# Redesigning a nanobody against the DNA polymerase III beta subunit

The target is DNA polymerase III subunit beta from Azospirillaceae, possibly one domain of it.

Target sequence: MNPEQAVSKLRAHEAELHRAGVAHLFLVGDSVPAERGGGVELFLDTHDPRFSLIELADIQDRVRAILGRQSDVVTRDSLHPRLRNRIEAEALCVF
Starting nanobody: QVQLQESGGGLVQAGGSLRLSCTTSGLTSTIVNLSWFRQAPGEEREFVGAIVKILGLTDYADSVKGRFTISRDNAKNTFYLQMNSLKTEDTAVYYCAAIGAGSNADDEGNYYWGQGTQVTVSS

In silico complex, binder last:
Amino acid sequence: MNPEQAVSKLRAHEAELHRAGVAHLFLVGDSVPAERGGGVELFLDTHDPRFSLIELADIQDRVRAILGRQSDVVTRDSLHPRLRNRIEAEALCVF
Amino acid sequence: QVQLQESGGGLVQAGGSLRLSCTTSGLTSTIVNLSWFRQAPGEEREFVGAIVKILGLTDYADSVKGRFTISRDNAKNTFYLQMNSLKTEDTAVYYCAAIGAGSNADDEGNYYWGQGTQVTVSS
């Protein structure tokens, strides 16, 4: 699955993901063939002050079902501050 | 809940090498960042380097760039700090620290910490 296909699949479920607590969703490249056993990597923003690991786990399960692949979803704030800008520069905005 | 245990510390002569391990257990799939810190006697704890799970990106303090390398082995739930060209000023207790998904990484109070391992570099 290339990045454009992954973005398209996720966008088709934008309303579902918004209801689960996702304000903005970003796909970080899955371009290394040697990491074929690895998953798709994403980060999100949320505007919900009650957002917790429960919601994040639910969103991760939904993303895995949508893509049919191992996927990891984290919040933007959990990215290491020294590396956050570099990761954001590699990201594709899904919505 | 994540638990961290450092190992591999010891005594080494200046110019030598040492590899530290940080073995992780518990909810290890939630780890987003793994960092190494060190603290010399009478000094504040200082950042050594970090690795982020996403893209496998690393960053290092200027004092160790080119000499230290962070890597990971996902099958063993272990991160490594390879320390080369060691200097006496590298003498410290080394800690690994991790943060999970959903936590704010700007606040070190949100990190899980290991117990530390002593590295002593003799001249």
């Amino acid at each position: 699955m290339n990045p454009e296909q992954a973005v398209s699949k996720l966008r088709a479920h934008e309303a579902e993901l918004h209801r689960a607590g996702v304000a903005h969703l970003f796909l970080v490249g899955d371009s290394v063939p040697a990491e074929r056993g690895g998953g798709v990597e994403l980060f999100l923003d949320t505007h919900d002050p009650r957002f917790s690991l429960i919601e994040l786990a639910d969103i991760q399960d939904r993303v895995r079902a949508i893509l049919g692949r191992q996927s990891d979803v984290v919040t933007r704030d959990s990215l290491h501050p020294r590396l956050r800008n570099r990761i954001e520069a590699e990201a594709l905005c899904v919505f | 809940q994540v638990q961290l245990q450092e190992s591999g510390g010891g005594l080494v002569q200046a110019g030598g090498s040492l590899r530290l391990s940080c073995t992780t257990s518990g909810l290890t799939s939630t780890i987003v960042n793994l960092s190494w810190f060190r603290q010399a006697p009478g000094e504040e704890r200082e950042f050594v380097g970090a690795i982020v799970k996403i893209l496998g990106l690393t960053d290092y303090a200027d004092s160790v760039k080119g000499r230290f390398t962070i890597s990971r082995d996902n099958a063993k739930n272990t991160f490594y700090l390879q320390m080369n060209s060691l200097k006496t000023e590298d003498t410290a207790v080394y800690y690994c620290a991790a943060i999970g998904a959903g936590s704010n990484a700007d606040d070190e109070g949100n990190y899980y910490w290991g117990q530390g391992t002593q590295v002593t570099v003799s001249s």

No binding measurements stand behind this document: every structure and every effect in it is computed. Residues are numbered sequentially along each chain.

## Step 1: N33I, T58V and D59E

What if three polar binder residues change together? In CDR1, the N33 side chain hydrogen-bonds to the target's backbone at S78 and H80 and packs against H80. In CDR2, T58 uses its own backbone to hydrogen-bond to the target's R86, while D59 packs on R82 and L83 and forms a salt bridge with R82.

Prediction: a large loss against the parent, here the starting design, which stays in place. The model finds no dependable placement, so the new contacts can't be read. One likely factor is that I33 has no polar side-chain group to replace N33's hydrogen bonds.

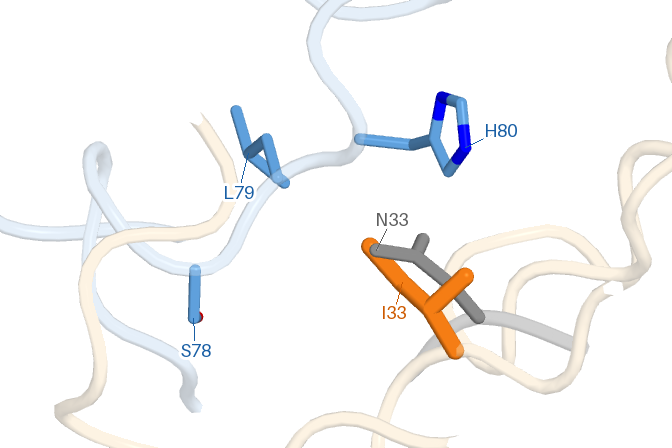
N33I close-up, with the old side chain in gray, the new one in orange and the target's S78, L79 and H80 in blue. In every panel, a dashed line is a polar contact in that particular model; only those that persist from model to model count as bonds in the text.

## Step 2: I54F and A105L

Can two nonpolar binder residues grow larger? I54 in CDR2 packs on the target's V28 and E41. A105 in CDR3 sits against S78 and pairs backbone to backbone with D77.

Prediction: affinity falls sharply, and the parent is kept. The binder's position becomes too uncertain to list contacts. Both swaps add bulk, which may not fit, but the pair can't say which one matters more.

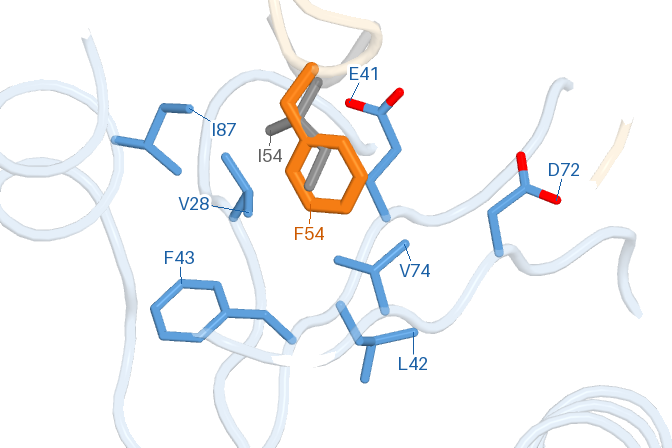
I54F close-up, with the target's V28, E41, L42, F43, D72, V74 and I87.

## Step 3: V52A, I54A and L57I

How much of the CDR2 side-chain packing can be trimmed or reshaped? The binder's V52 touches the target's L83 and I87, I54 touches V28 and E41, and L57 touches L83 and R86.

Prediction: no real change, so the parent stays. A52 makes only slight contact with L83 and I87, A54 keeps E41 alone, and I57 keeps R86 alone. N33 loses its hydrogen bond to H80, and L55 loses its backbone hydrogen bond to E41. Binder residues A50 and Y111 gain packing on L83 and H80, which perhaps offsets the losses.

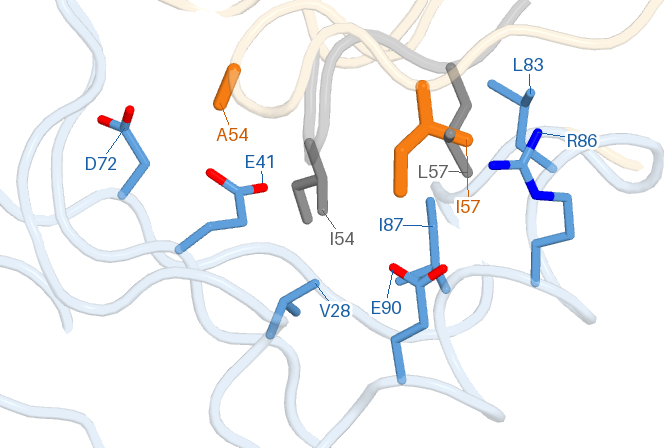
I54A and L57I close-up, with the target's V28, E41, D72, L83, R86, I87 and E90.

## Step 4: N33V and I54H

What if CDR1 turns nonpolar at 33 while CDR2 turns polar at 54? In the parent, the N33 side chain hydrogen-bonds to the target's backbone at S78 and H80, and I54 packs on V28 and E41.

Prediction: the variant ranks far lower, and the parent carries on. No reliable arrangement emerges to show what replaces the old contacts. As with I33, V33 cannot make a side-chain hydrogen bond, a plausible part of the problem; I54H may contribute too.

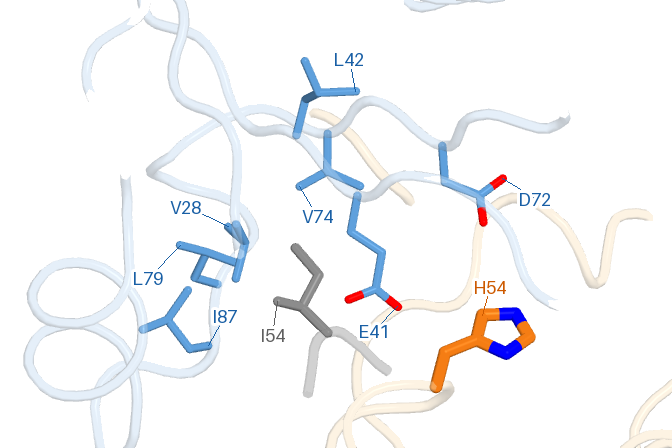
I54H close-up, the variant laid onto the earlier design's pose, with the target's V28, E41, L42, D72, V74, L79 and I87.

## Step 5: S103P and D106W

Will CDR3 accept a proline and a tryptophan? The binder's S103 pairs backbone to backbone with the target's S78, and D106 forms a salt bridge with R84.

Prediction: a severe drop in affinity, leaving the parent unchanged. The modelled complex is too unsure for its contacts to be trusted. W106 has no negative charge to offer R84, which probably hurts, though S103P could be equally to blame.

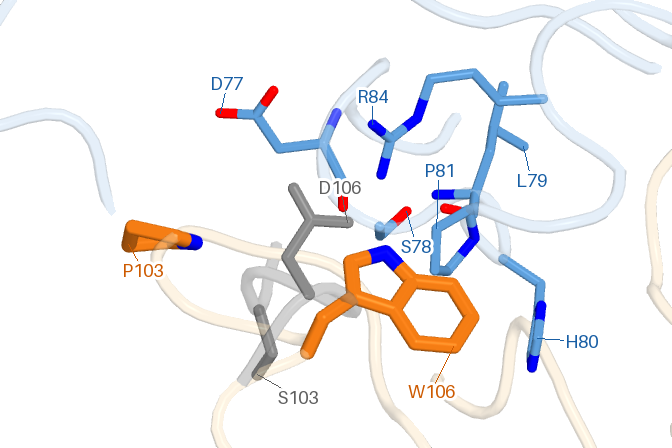
D106W and S103P close-up, the variant laid onto the earlier design's pose, with the target's D77, S78, L79, H80, P81 and R84.

## Step 6: V52M and I54A

Can a longer side chain at 52 make up for a shorter one at 54? Both binder residues are in CDR2: V52 packs on the target's L83 and I87, and I54 on V28 and E41.

Prediction: affinity holds level, and the parent remains. M52 keeps L83 and I87 and adds L79 and H80, while A54 loses V28 but touches E41 and D72. The hydrogen bonds from N33 to H80 and from L55 to E41 disappear. The longer M52 may be balancing those losses.

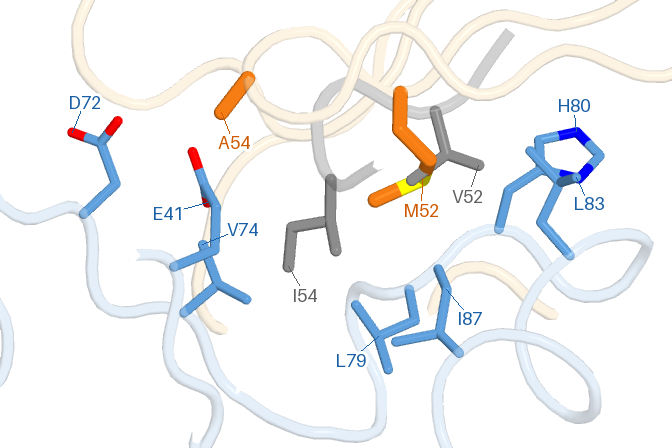
V52M and I54A close-up, with the target's E41, D72, V74, L79, H80, L83 and I87.

## Step 7: N33D and L55I

Do two close relatives of the original residues serve as well? In CDR1, the N33 side chain hydrogen-bonds to the target's backbone at S78 and H80. In CDR2, L55 packs on V28 and E90, and its backbone hydrogen-bonds to E41.

Prediction: a plain loss, so the parent is retained. D33 keeps its H80 contacts but not the S78 hydrogen bond. I55 packs on V28 and I87, without the link to E41. Losing the S78 bond is a reasonable suspect, since the level variants of steps 3 and 6 kept it.

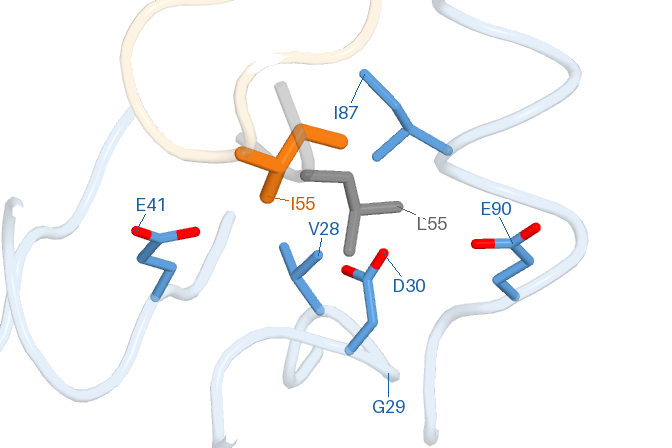
L55I close-up, with the target's V28, G29, D30, E41, I87 and E90.

## Step 8: L55Q and A105L

What if position 55 becomes polar while 105 gains bulk? The binder's L55 packs on the target's V28 and E90 and has a backbone hydrogen bond to E41. A105 packs on S78 and pairs with the backbone of D77.

Prediction: the design ranks far below the parent, which is unchanged. Its placement is too doubtful to compare contacts. A105L also featured in step 2, so its extra size is a suspect, but neither step tests it alone.

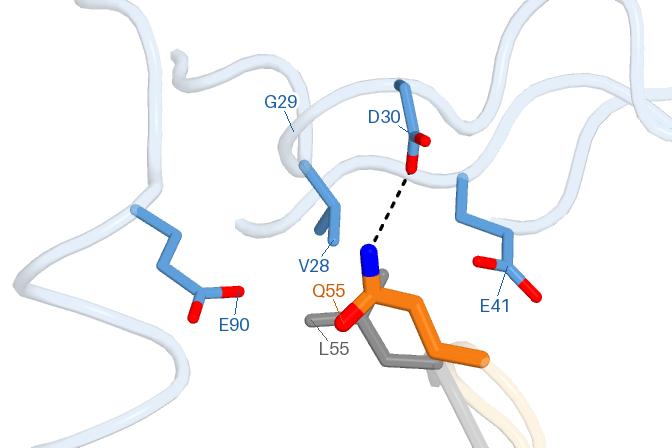
L55Q close-up, with the target's V28, G29, D30, E41 and E90.

## Step 9: I99T and D106W

Does W106 fare differently beside a new CDR3 partner? The binder's I99 has only marginal contact with the target's S78, whereas D106 forms a salt bridge with R84.

Prediction: another large loss, with the parent kept. Once more the model cannot settle the complex. Removing the negative charge that faces R84 is the likelier cause, given how little I99 touches, but the swaps are not separated.

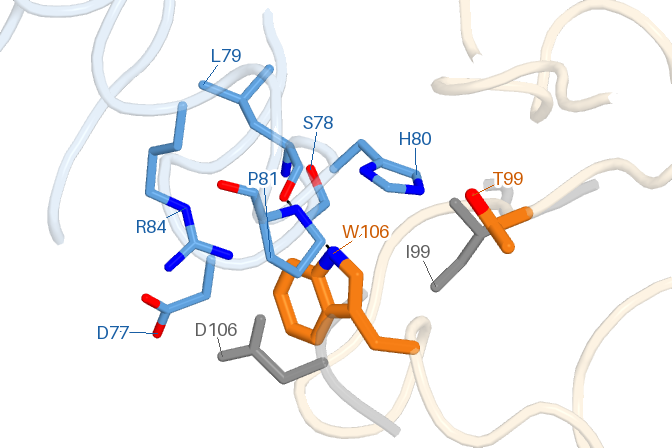
D106W and I99T close-up, with the target's D77, S78, L79, H80, P81 and R84.

## Step 10: S103L and A105Q

Can larger side chains sit where CDR3 runs along the target? The binder's S103 and A105 pair backbone to backbone with S78 and D77, and A105 also packs on S78.

Prediction: affinity falls steeply, and the parent survives. No trustworthy contacts can be given for L103 or Q105. Both residues are larger than those they replace, so crowding is a fair guess.

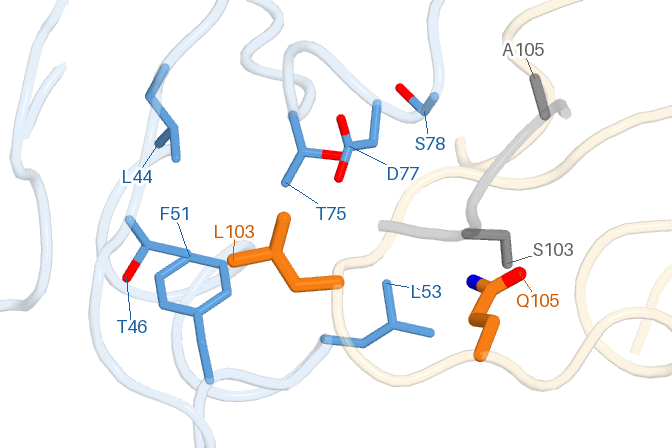
A105Q and S103L close-up, the variant laid onto the earlier design's pose, with the target's L44, T46, F51, L53, T75, D77 and S78.

## Step 11: N33H, V52W and L57Q

Could two aromatic residues and an amide build a broader contact? The N33 side chain hydrogen-bonds to the target's backbone at S78 and H80; V52 packs on L83 and I87, and L57 on L83 and R86.

Prediction: the trio ranks lower, and the parent stands. H33 packs on L79, H80 and L83, W52 reaches V28, L79 and I87, and Q57 hydrogen-bonds to E90. Yet N33's hydrogen bonds vanish, as does L55's to E41. The added aromatic packing apparently doesn't repay the lost polar contacts.

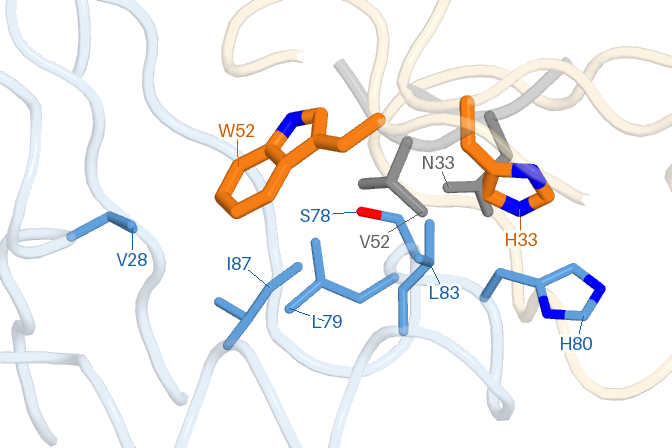
V52W and N33H close-up, with the target's V28, S78, L79, H80, L83 and I87.

## Step 12: V32I and G100T

What do two small additions of bulk do? In CDR1, the binder's V32 packs on the target's V74 and S78. In CDR3, G100 only grazes S78.

Prediction: affinity rises, and both swaps enter the new parent. I32 touches the same two residues, and T100 still only grazes S78. Elsewhere, V52 gains H80 but loses I87, A105 gains P81, and the hydrogen bonds from N33 to H80 and from T58 to R86 are lost. These contacts don't clearly explain the gain.

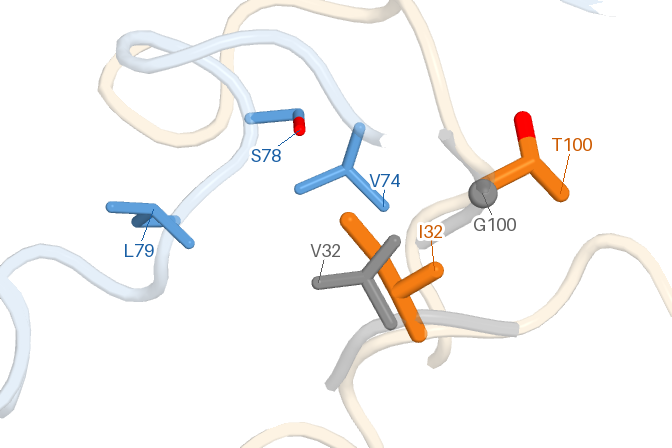
V32I and G100T close-up, with the target's V74, S78 and L79.

## Step 13: N33Q and K53H

Can CDR1 take a longer amide while CDR2 trades lysine for histidine? In the new parent, the N33 side chain hydrogen-bonds to the target's backbone at S78 and packs on H80, while K53 forms a salt bridge with D72.

Prediction: a large loss, so the parent is untouched. The complex is not modelled confidently enough to read. Histidine is usually less positively charged than lysine, which may weaken the pairing with D72; N33Q may matter as well.

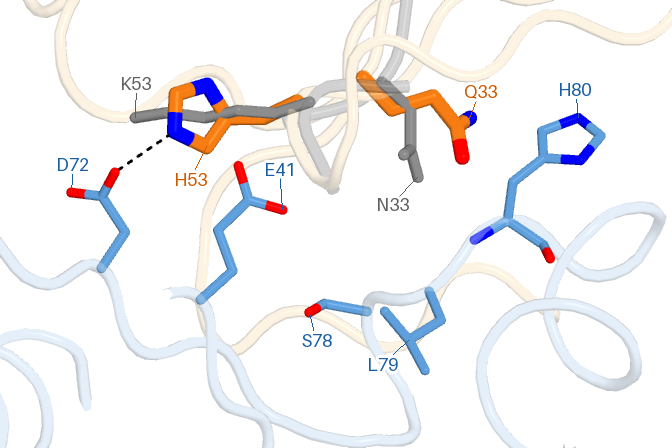
N33Q and K53H close-up, with the target's E41, D72, S78, L79 and H80.

## Step 14: A50S and L55Y

Will CDR2 accept a small polar residue at 50 and a large aromatic one at 55? The binder's A50 packs on the target's H80. L55 packs on V28, D30, S31 and E90, with a backbone hydrogen bond to E41.

Prediction: the pair ranks far lower, and the parent holds. Where the binder would sit is unclear. Y55 is bulkier than leucine and may fit poorly, though A50S could share the blame.

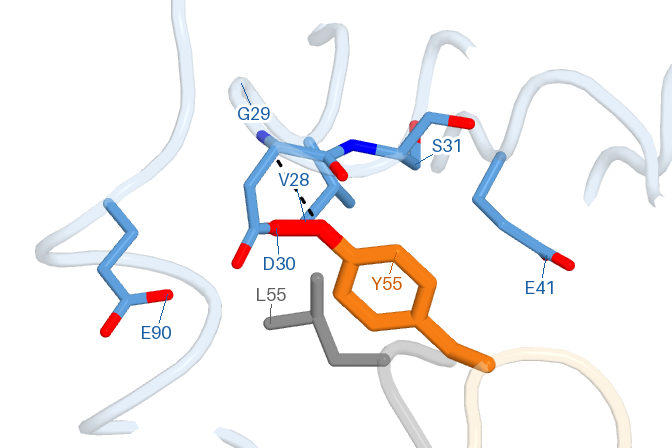
L55Y close-up, with the target's V28, G29, D30, S31, E41 and E90.

## Step 15: I32N, V52T and L55R

What if three nonpolar binder residues turn polar, one of them charged? I32 packs on the target's V74 and S78, V52 on H80 and L83, and L55 on V28, D30, S31 and E90, with its backbone bonded to E41.

Prediction: a gain, and all three swaps carry forward. N32 hydrogen-bonds to S78 and still packs on V74, while T52 keeps L83. R55 forms salt bridges with D30 and E90 and retains V28 and the E41 bond. Positive charge facing two acidic residues is a likely contributor, though the trio isn't dissected.

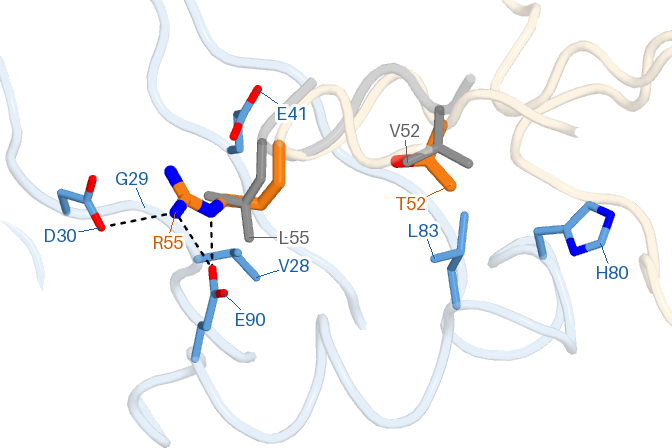
L55R and V52T close-up, with the target's V28, G29, D30, E41, H80, L83 and E90.

## Step 16: T30S and G102T

Can the edge of CDR1 and a glycine in CDR3 do more? The binder's T30 has no lasting contact with the target, and G102 only brushes L53, L56, T75 and S78.

Prediction: the variant ranks higher and becomes the parent. S30 now packs on L53, and T102 packs on F51, S52, L53, L56 and T75. Glycine has no side chain, so the one added at 102 probably helps fill this area.

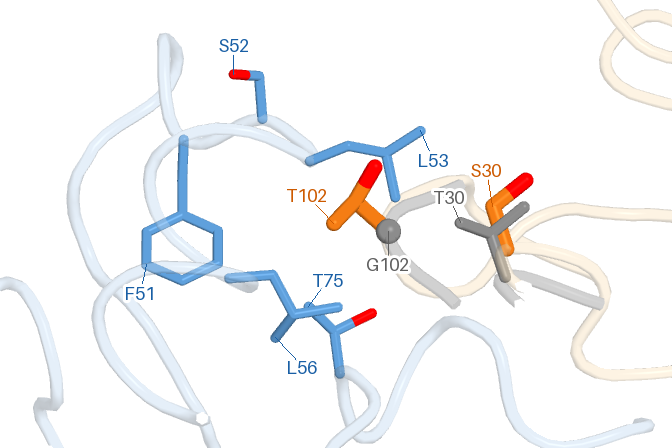
G102T and T30S close-up, with the target's F51, S52, L53, L56 and T75.

## Step 17: N32A and T102A

What if two polar side chains shrink to alanine? The binder's N32 packs on the target's V74 and hydrogen-bonds to S78. T102 packs on F51, S52, L53, L56 and T75.

Prediction: affinity rises again, and both swaps join the parent. A32 packs only on S78, and A102 keeps F51, S52 and L53. Fewer contacts accompany a better rank, so the contact list doesn't explain it; less polar side chains may simply suit these spots.

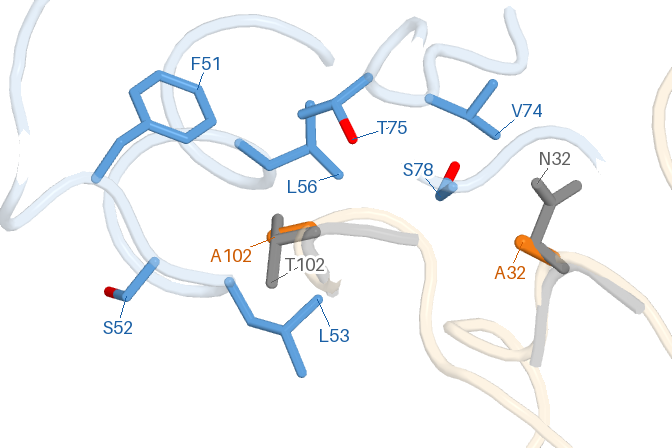
T102A and N32A close-up, with the target's F51, S52, L53, L56, V74, T75 and S78.

## Step 18: L27Y, R55H and L57F

Can three ring-bearing residues improve the loops? In CDR1, the binder's L27 barely meets the target's L53. In CDR2, R55 packs on V28, bonds to E41 through its backbone and forms a salt bridge with E90, while L57 packs on L83, R86 and I87.

Prediction: a large loss, and the parent is kept. Y27 has no stable contact, H55 keeps only the E41 bond, and F57 adds E90 to L57's contacts. Losing the charge pairing with E90 is a probable cause, since F57 gives up nothing in contacts.

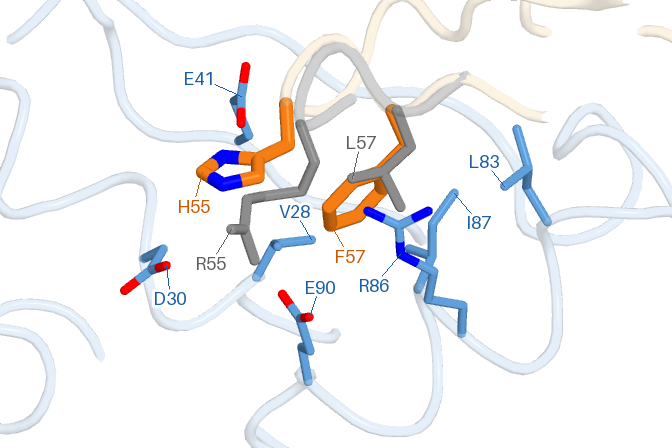
R55H and L57F close-up, with the target's V28, D30, E41, L83, R86, I87 and E90.

## The final design

The overall best is the parent from step 17, predicted to bind far better than the start. It carries T30S, V32A, V52T, L55R, G100T and G102A.

Final nanobody: QVQLQESGGGLVQAGGSLRLSCTTSGLTSSIANLSWFRQAPGEEREFVGAITKIRGLTDYADSVKGRFTISRDNAKNTFYLQMNSLKTEDTAVYYCAAITAASNADDEGNYYWGQGTQVTVSS

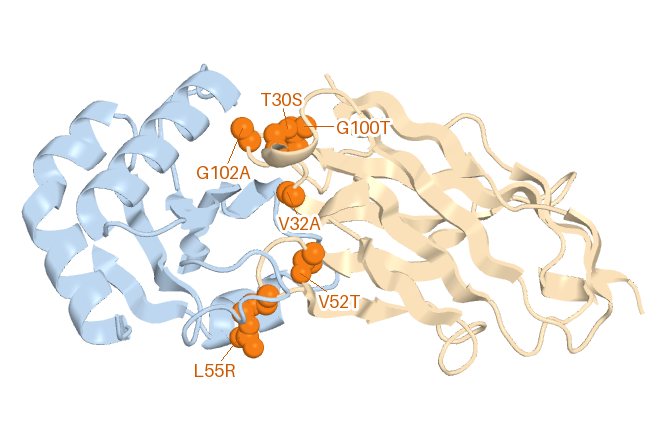
The whole final complex, with the target in pale blue, the binder in pale orange and the side chains that differ from the start as orange spheres.

## What this target wants from a binder

The predictions favor keeping N33 in CDR1, whose side chain bonds to the target's backbone at S78. All five replacements (I, V, D, H and Q) came in losing sets, though never alone.

In CDR2, they favor positive charge at 55, near the target's E90, and at 53, facing D72. At 55, I, Q, Y and H all appeared in losing sets. Position 54 suits a mid-sized nonpolar residue: alanine appeared in sets that held level, phenylalanine and histidine in sets that lost. Position 52 is more forgiving, with threonine in a winning set and tryptophan in a losing one. L57 packs well as it is.

In CDR3, they favor a negative charge at 106, facing R84, and small residues at 103 and 105, where the backbone pairs with S78 and D77. A small side chain at 102 suits the patch around F51 and L53.

Avoid bulk at 105, loss of charge at 106 and nonpolar residues at 33. Because swaps were always made in groups, these remain computed tendencies rather than isolated effects.